Designing a minibinder for a carrier domain-containing protein

The target is a carrier domain-containing protein from Mycobacteriales.

Target sequence: MNPAEFHELVVDETSLAIAVDDLKTPLDELPGWDSVYMLKLITAIEQRTGKPVSVSALLDARSLDDVRQAVAA

Starting binder sequence: SNRKEEVKRLFEKFREMAKEINENPEEISEEDLEELIEIRDELIEKANIEDLSQRQIVALGLLFILIRRLEEKFQ

All structures and binding changes here are computed predictions, not measurements.

1. Would A18->Q, which replaces an alanine in the binder's first helix that rests against target S56, make the starting design bind less well? Yes, it is predicted to bind less well. The glutamine finds no stable partner and the binder sits differently, perhaps because the longer side chain does not fit where the methyl group did. The starting design remains the parent, the best design so far, on which the next step builds.

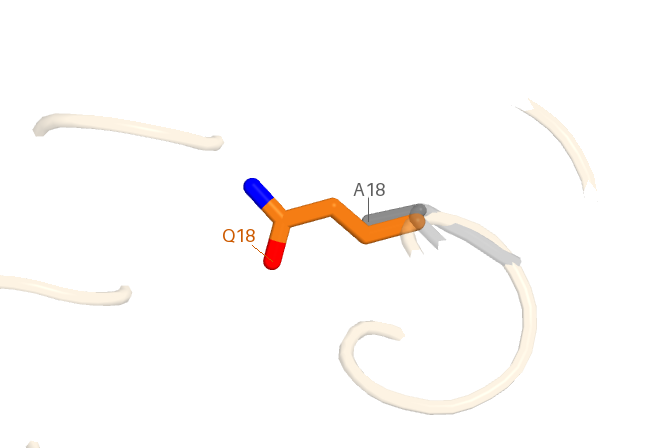
A18->Q with the old binder overlaid on the new pose, old side chain gray and new orange; target residues, blue elsewhere, are too distant to draw. Dashes in these pictures mark polar contacts in a single prediction; the text follows the consensus of the predictions, so the two can differ.

2. Binder N22 hydrogen-bonds to target S54 and touches S56, while binder I57, in the third helix, only grazes target S35. Is N22->E + I57->L worth synthesizing for tighter binding? Yes, predicted binding improves, and both substitutions carry forward. E22 hydrogen-bonds to target S54 and S56 and to the backbone of V55 and S56, while L57 stays peripheral. A carboxylate suits hydroxyl and backbone NH donors, though this step cannot separate the two substitutions.

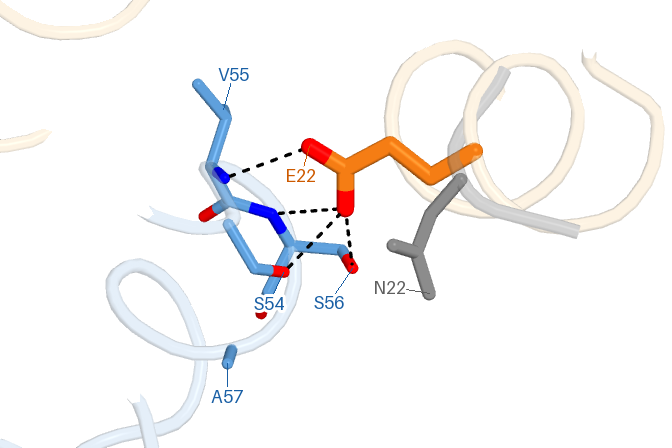
N22->E beside target S54, V55, S56 and A57.

3. Would V58->T, at a third-helix valine lying against target S35 and M38, disrupt binding? No, it enhances modelled binding, and the variant becomes the parent. T58 keeps the contact with target M38, while binder E22 loses a hydrogen bond to target S56. Threonine is close to valine in shape but more polar, which may suit a partly exposed site; the contacts themselves do not explain the gain.

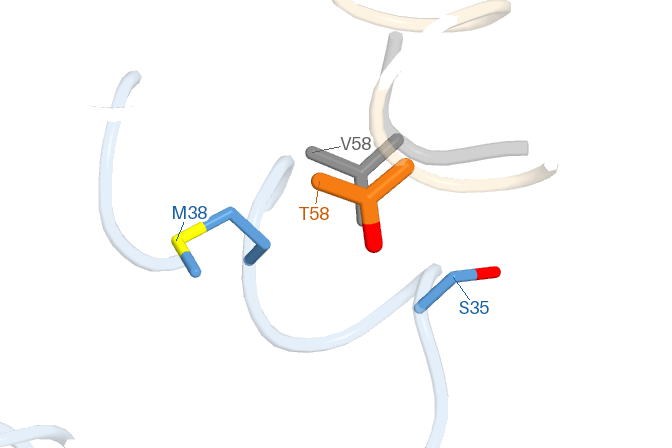
V58->T beside target S35 and M38.

4. Could L62->V, which shortens a third-helix leucine nestled against target L58 and L59, weaken the interaction? Yes, the predicted weakening is large, and the parent stays. V62 still meets both leucines and adds target V55, but binder F14 loses target V55 and binder R55 loses its hydrogen bond to the backbone of target A61. The shorter, branched side chain may fit this hydrophobic patch only by unsettling the surrounding interface.

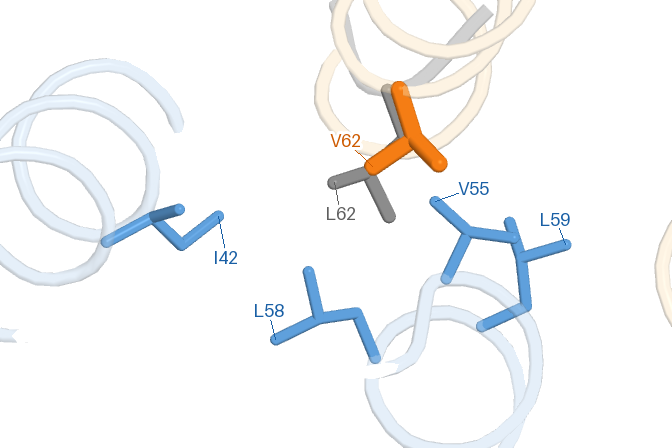
L62->V among target I42, V55, L58 and L59.

5. Binder E22 lies along target S54 to S56, hydrogen-bonding to S54 and the backbone of V55 and S56. Would the E22->I variant bind less well than the parent? Yes, far less well in the prediction, so glutamate stays. Isoleucine touches only target S56, and its side chain cannot form hydrogen bonds, which probably accounts for the loss.

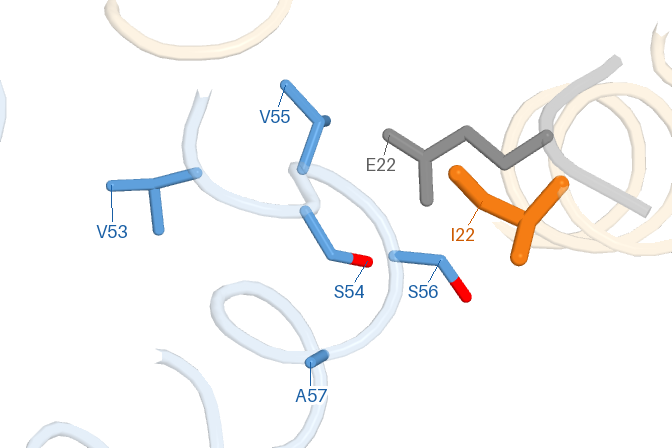
E22->I beside the target stretch from V53 to A57.

6. Is E22->S + L57->I worth making, given that it shortens the same hydrogen-bonding residue and restores isoleucine where leucine skims target S35? No, it is expected to bind worse, and neither substitution is kept. S22 makes only glancing contact with target S54 and S56, while I57 settles against target S35. Serine is polar but probably too short to reproduce the glutamate's bonds, although its effect is not isolated here.

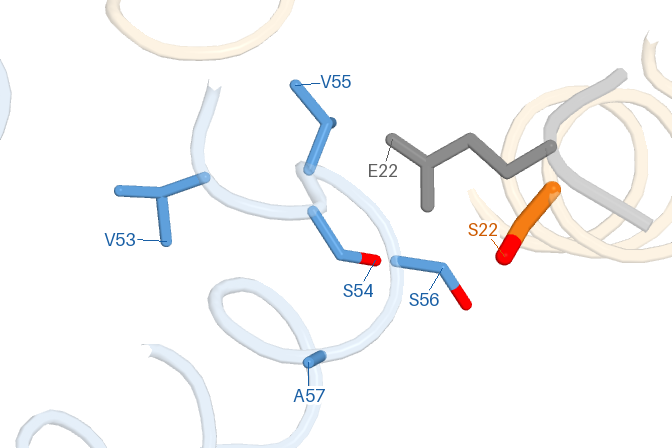
E22->S with target V53, S54, V55, S56 and A57.

7. Binder A18 now lightly brushes target V55, S56 and L59, and binder T58 leans on target M38. Would A18->V + T58->F disrupt binding? Yes, computed binding falls sharply, and the pair is dropped. V18 presses on all three of those neighbours and F58 reaches target L58 as well as M38, but binder F14 and E22 both stop packing against target V55. Extra bulk at either site may displace better contacts.

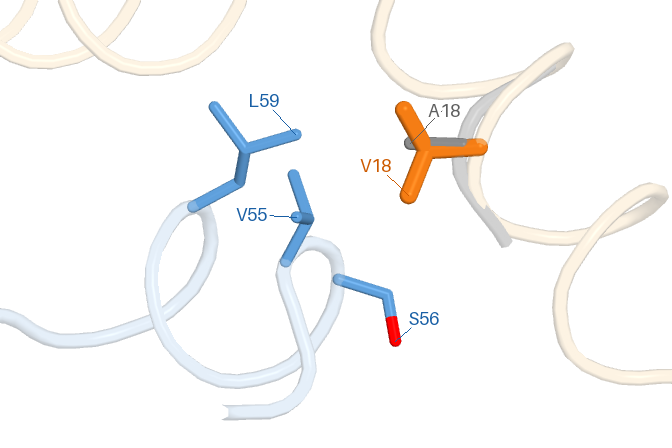
A18->V facing target V55, S56 and L59.

8. Could L66->R, which puts a charge in place of a third-helix leucine that scarcely reaches target V55, weaken the interaction? That is unlikely: it is predicted to strengthen it, and R66 joins the parent. The arginine forms a salt bridge with target E46 and a hydrogen bond to the backbone of target V53. Across the interface, binder R15 gains hydrogen bonds to target S56, while binder E22 loses its bond to target S54. The gain plausibly comes from reaching polar groups that leucine cannot use.

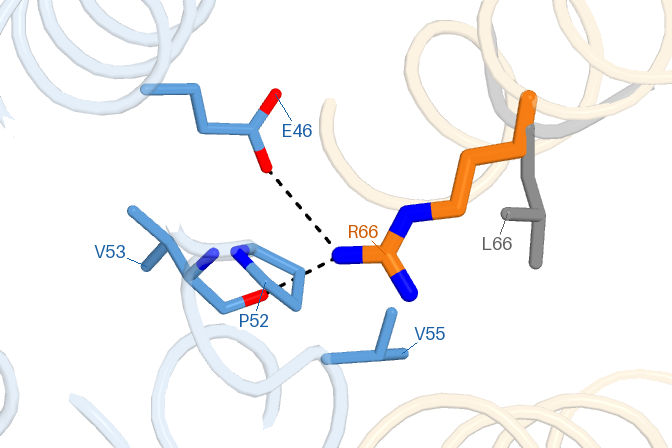
L66->R with target E46, P52, V53 and V55, the old binder overlaid on the new pose.

9. Binder R15, in the first helix, forms a salt bridge with target D60, hydrogen-bonds to S56 and shares target L59 with binder A59. Would R15->N + A59->Y bind less well than the parent? Yes, predicted binding is far poorer, and the parent stands. The variant cannot be placed reliably on the target, so its contacts are unknown. Asparagine lacks arginine's charge and reach, and tyrosine may crowd a site sized for alanine; either could be responsible.

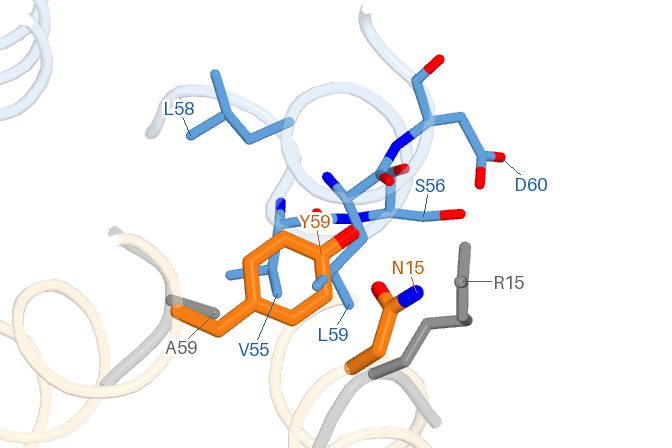
R15->N + A59->Y overlaid on the parent's pose, with target V55, S56, L58, L59 and D60.

10. Binder R15 engages target S56, L59 and D60, while binder R55 touches target L59 and bonds to the A61 backbone, close to the like-charged target R62. Is R15->H + R55->V worth synthesizing? No, it is expected to bind much worse, so both arginines stay. H15 touches target S56 and L59, and the new valine touches target L58 and L59, but the arginines' salt bridge and hydrogen bonds are gone. Those losses seem to outweigh any relief of charge repulsion, though each substitution's share is unknown.

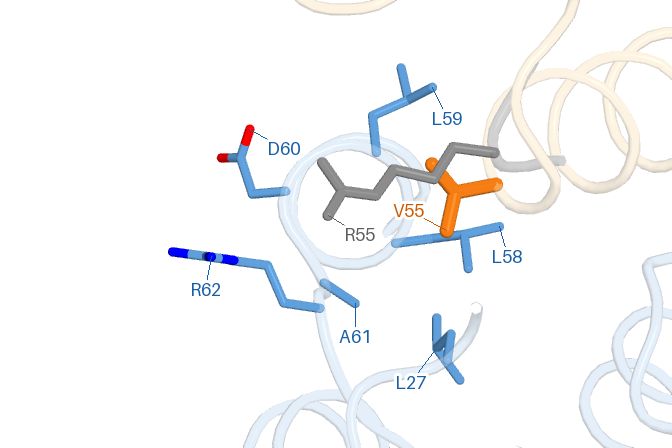
R55->V near target L27, L58, L59, D60, A61 and R62.

11. In the current parent, E22 sits against target P52 and S54 and hydrogen-bonds to the V55 backbone. Would E22->W disrupt binding? Yes, modelled binding is severely disrupted, and the substitution is discarded. Tryptophan retains only the contact with target P52. Its large ring presumably cannot stand in for a carboxylate accepting a backbone hydrogen bond.

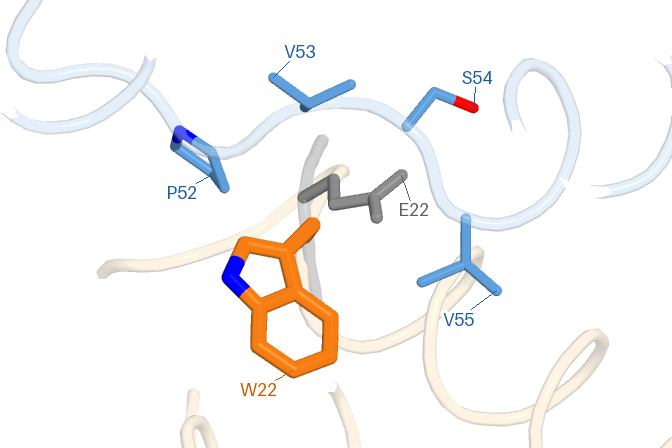
E22->W beside target P52, V53, S54 and V55.

12. Binder R55 contacts target L59 and the A61 backbone, and binder L62 now rests on target L39 and I42. Could R55->Y + L62->F weaken the interaction? Yes, by a wide predicted margin, and the parent is unchanged. Y55 keeps target L59 without the backbone bond, while F62 spreads over target M38, L39, I42, V55, L58 and L59. The binder shifts, its E22 gaining hydrogen bonds as its R15 loses target S56. One or both rings may be too bulky for the parent's fit, so touching more residues need not help.

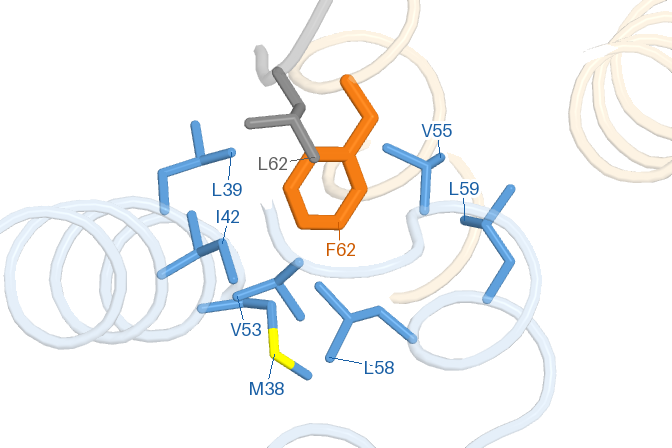
L62->F among target M38, L39, I42, V53, V55, L58 and L59.

13. Binder A18 now meets target V55, whose backbone binder E22 hydrogen-bonds. Would the A18->L + E22->Y variant bind less well? Yes, it is computed to bind far less well and is set aside. No dependable binding arrangement emerges. Crowding at position 18 and loss of the carboxylate at 22 both fit earlier steps, but they cannot be told apart here.

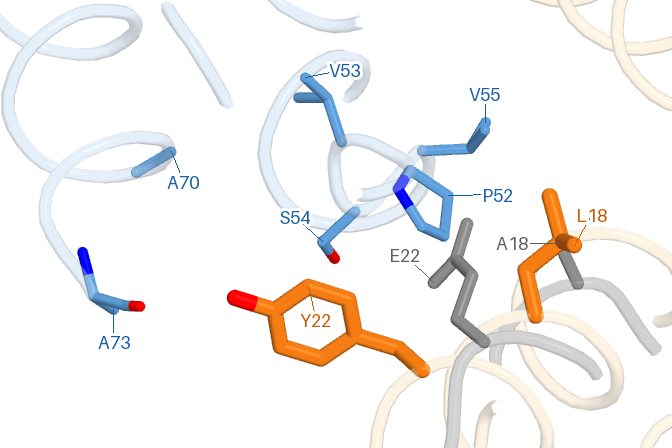
A18->L + E22->Y with target P52 to V55, A70 and A73.

14. Is R66->M, which replaces the arginine linked to target E46 and the V53 backbone, worth making for tighter binding? No, the prediction is worse, and arginine stays. Methionine lies against target V55 but makes neither polar link, and binder R15 loses its hold on target S56. A long, flexible side chain apparently is not enough without the charged tip.

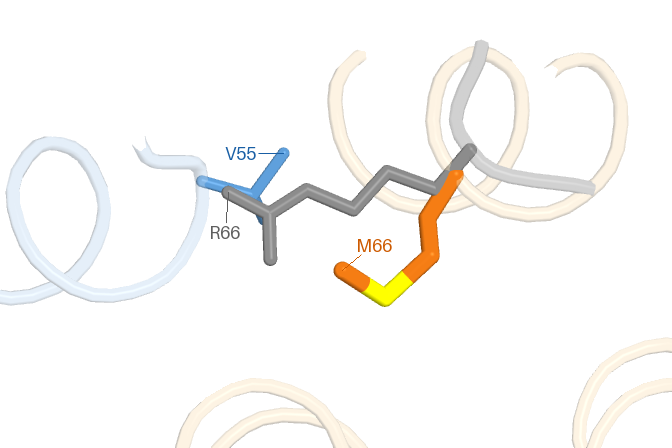
R66->M beside target V55, the old binder overlaid on the new pose.

15. Would R66->Q, which offers target E46 and V53 a neutral polar group in place of that arginine, disrupt binding? Yes, predicted binding declines, so the parent is retained. Glutamine merely brushes target V55, the binder shifts, and its R15 again loses target S56. Together with leucine and methionine, this suggests that the site rewards reach combined with positive charge.

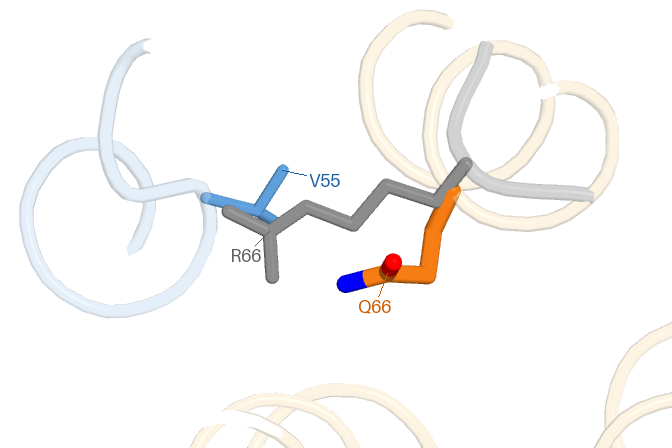
R66->Q beside target V55, the old binder overlaid on the new pose.

16. Could E22->L, at the glutamate that touches target P52 and S54 and bonds to the V55 backbone, weaken the interaction? Yes, it is predicted to weaken it greatly, and it is not kept. The variant's placement is too uncertain to read contacts from. Leucine is roughly glutamate's size, so the missing polar group is the likelier cause.

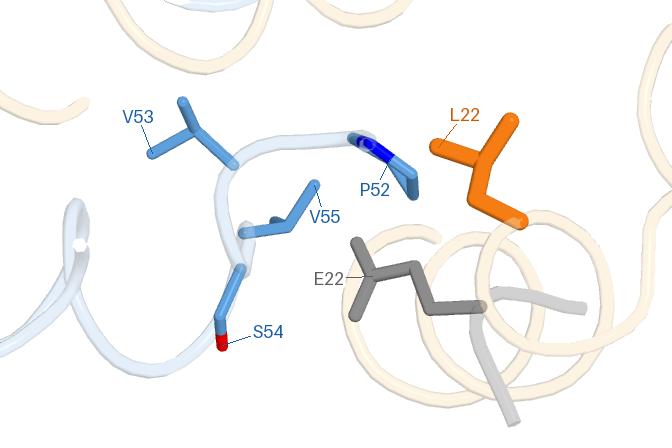
E22->L overlaid on the parent's pose, with target P52, V53, S54 and V55.

The best design overall comes from step 8 and carries N22->E + I57->L + V58->T + L66->R. It is predicted to bind far better than the starting design, and its interface is modelled with confidence.

Final binder sequence: SNRKEEVKRLFEKFREMAKEIEENPEEISEEDLEELIEIRDELIEKANIEDLSQRQLTALGLLFIRIRRLEEKFQ

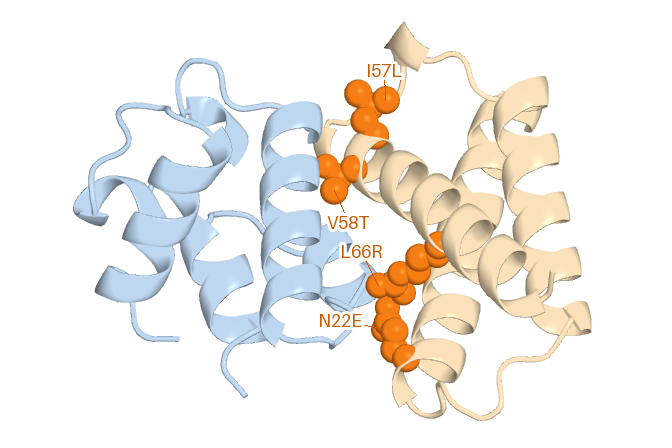
The final complex, with the target pale blue, the binder pale orange and side chains that differ from the start as orange spheres.

What does this target want from a binder? The predictions favor modestly sized side chains over its hydrophobic surface: binder L62 against target L39 and I42, T58 against target M38 and L39, A18 alongside F14 against target V55, and A59 against target L59.

Around that centre, they favor long charged side chains with specific partners. Binder E22 accepts a hydrogen bond from the target V55 backbone, and binder R66 bonds to the target V53 backbone while joining binder R69 in salt bridges to target E46. Binder R15 engages target S56 and D60, and binder R55 reaches the target A61 backbone, although these two are only ever changed alongside another residue.

The predictions argue most clearly against hydrophobic or aromatic residues at binder position 22, valine at 62, neutral residues at 66 and glutamine at 18. Aromatic rings at 55, 58, 59 and 62 and larger hydrophobic residues at 18 also look unfavorable, but that evidence comes only from paired substitutions.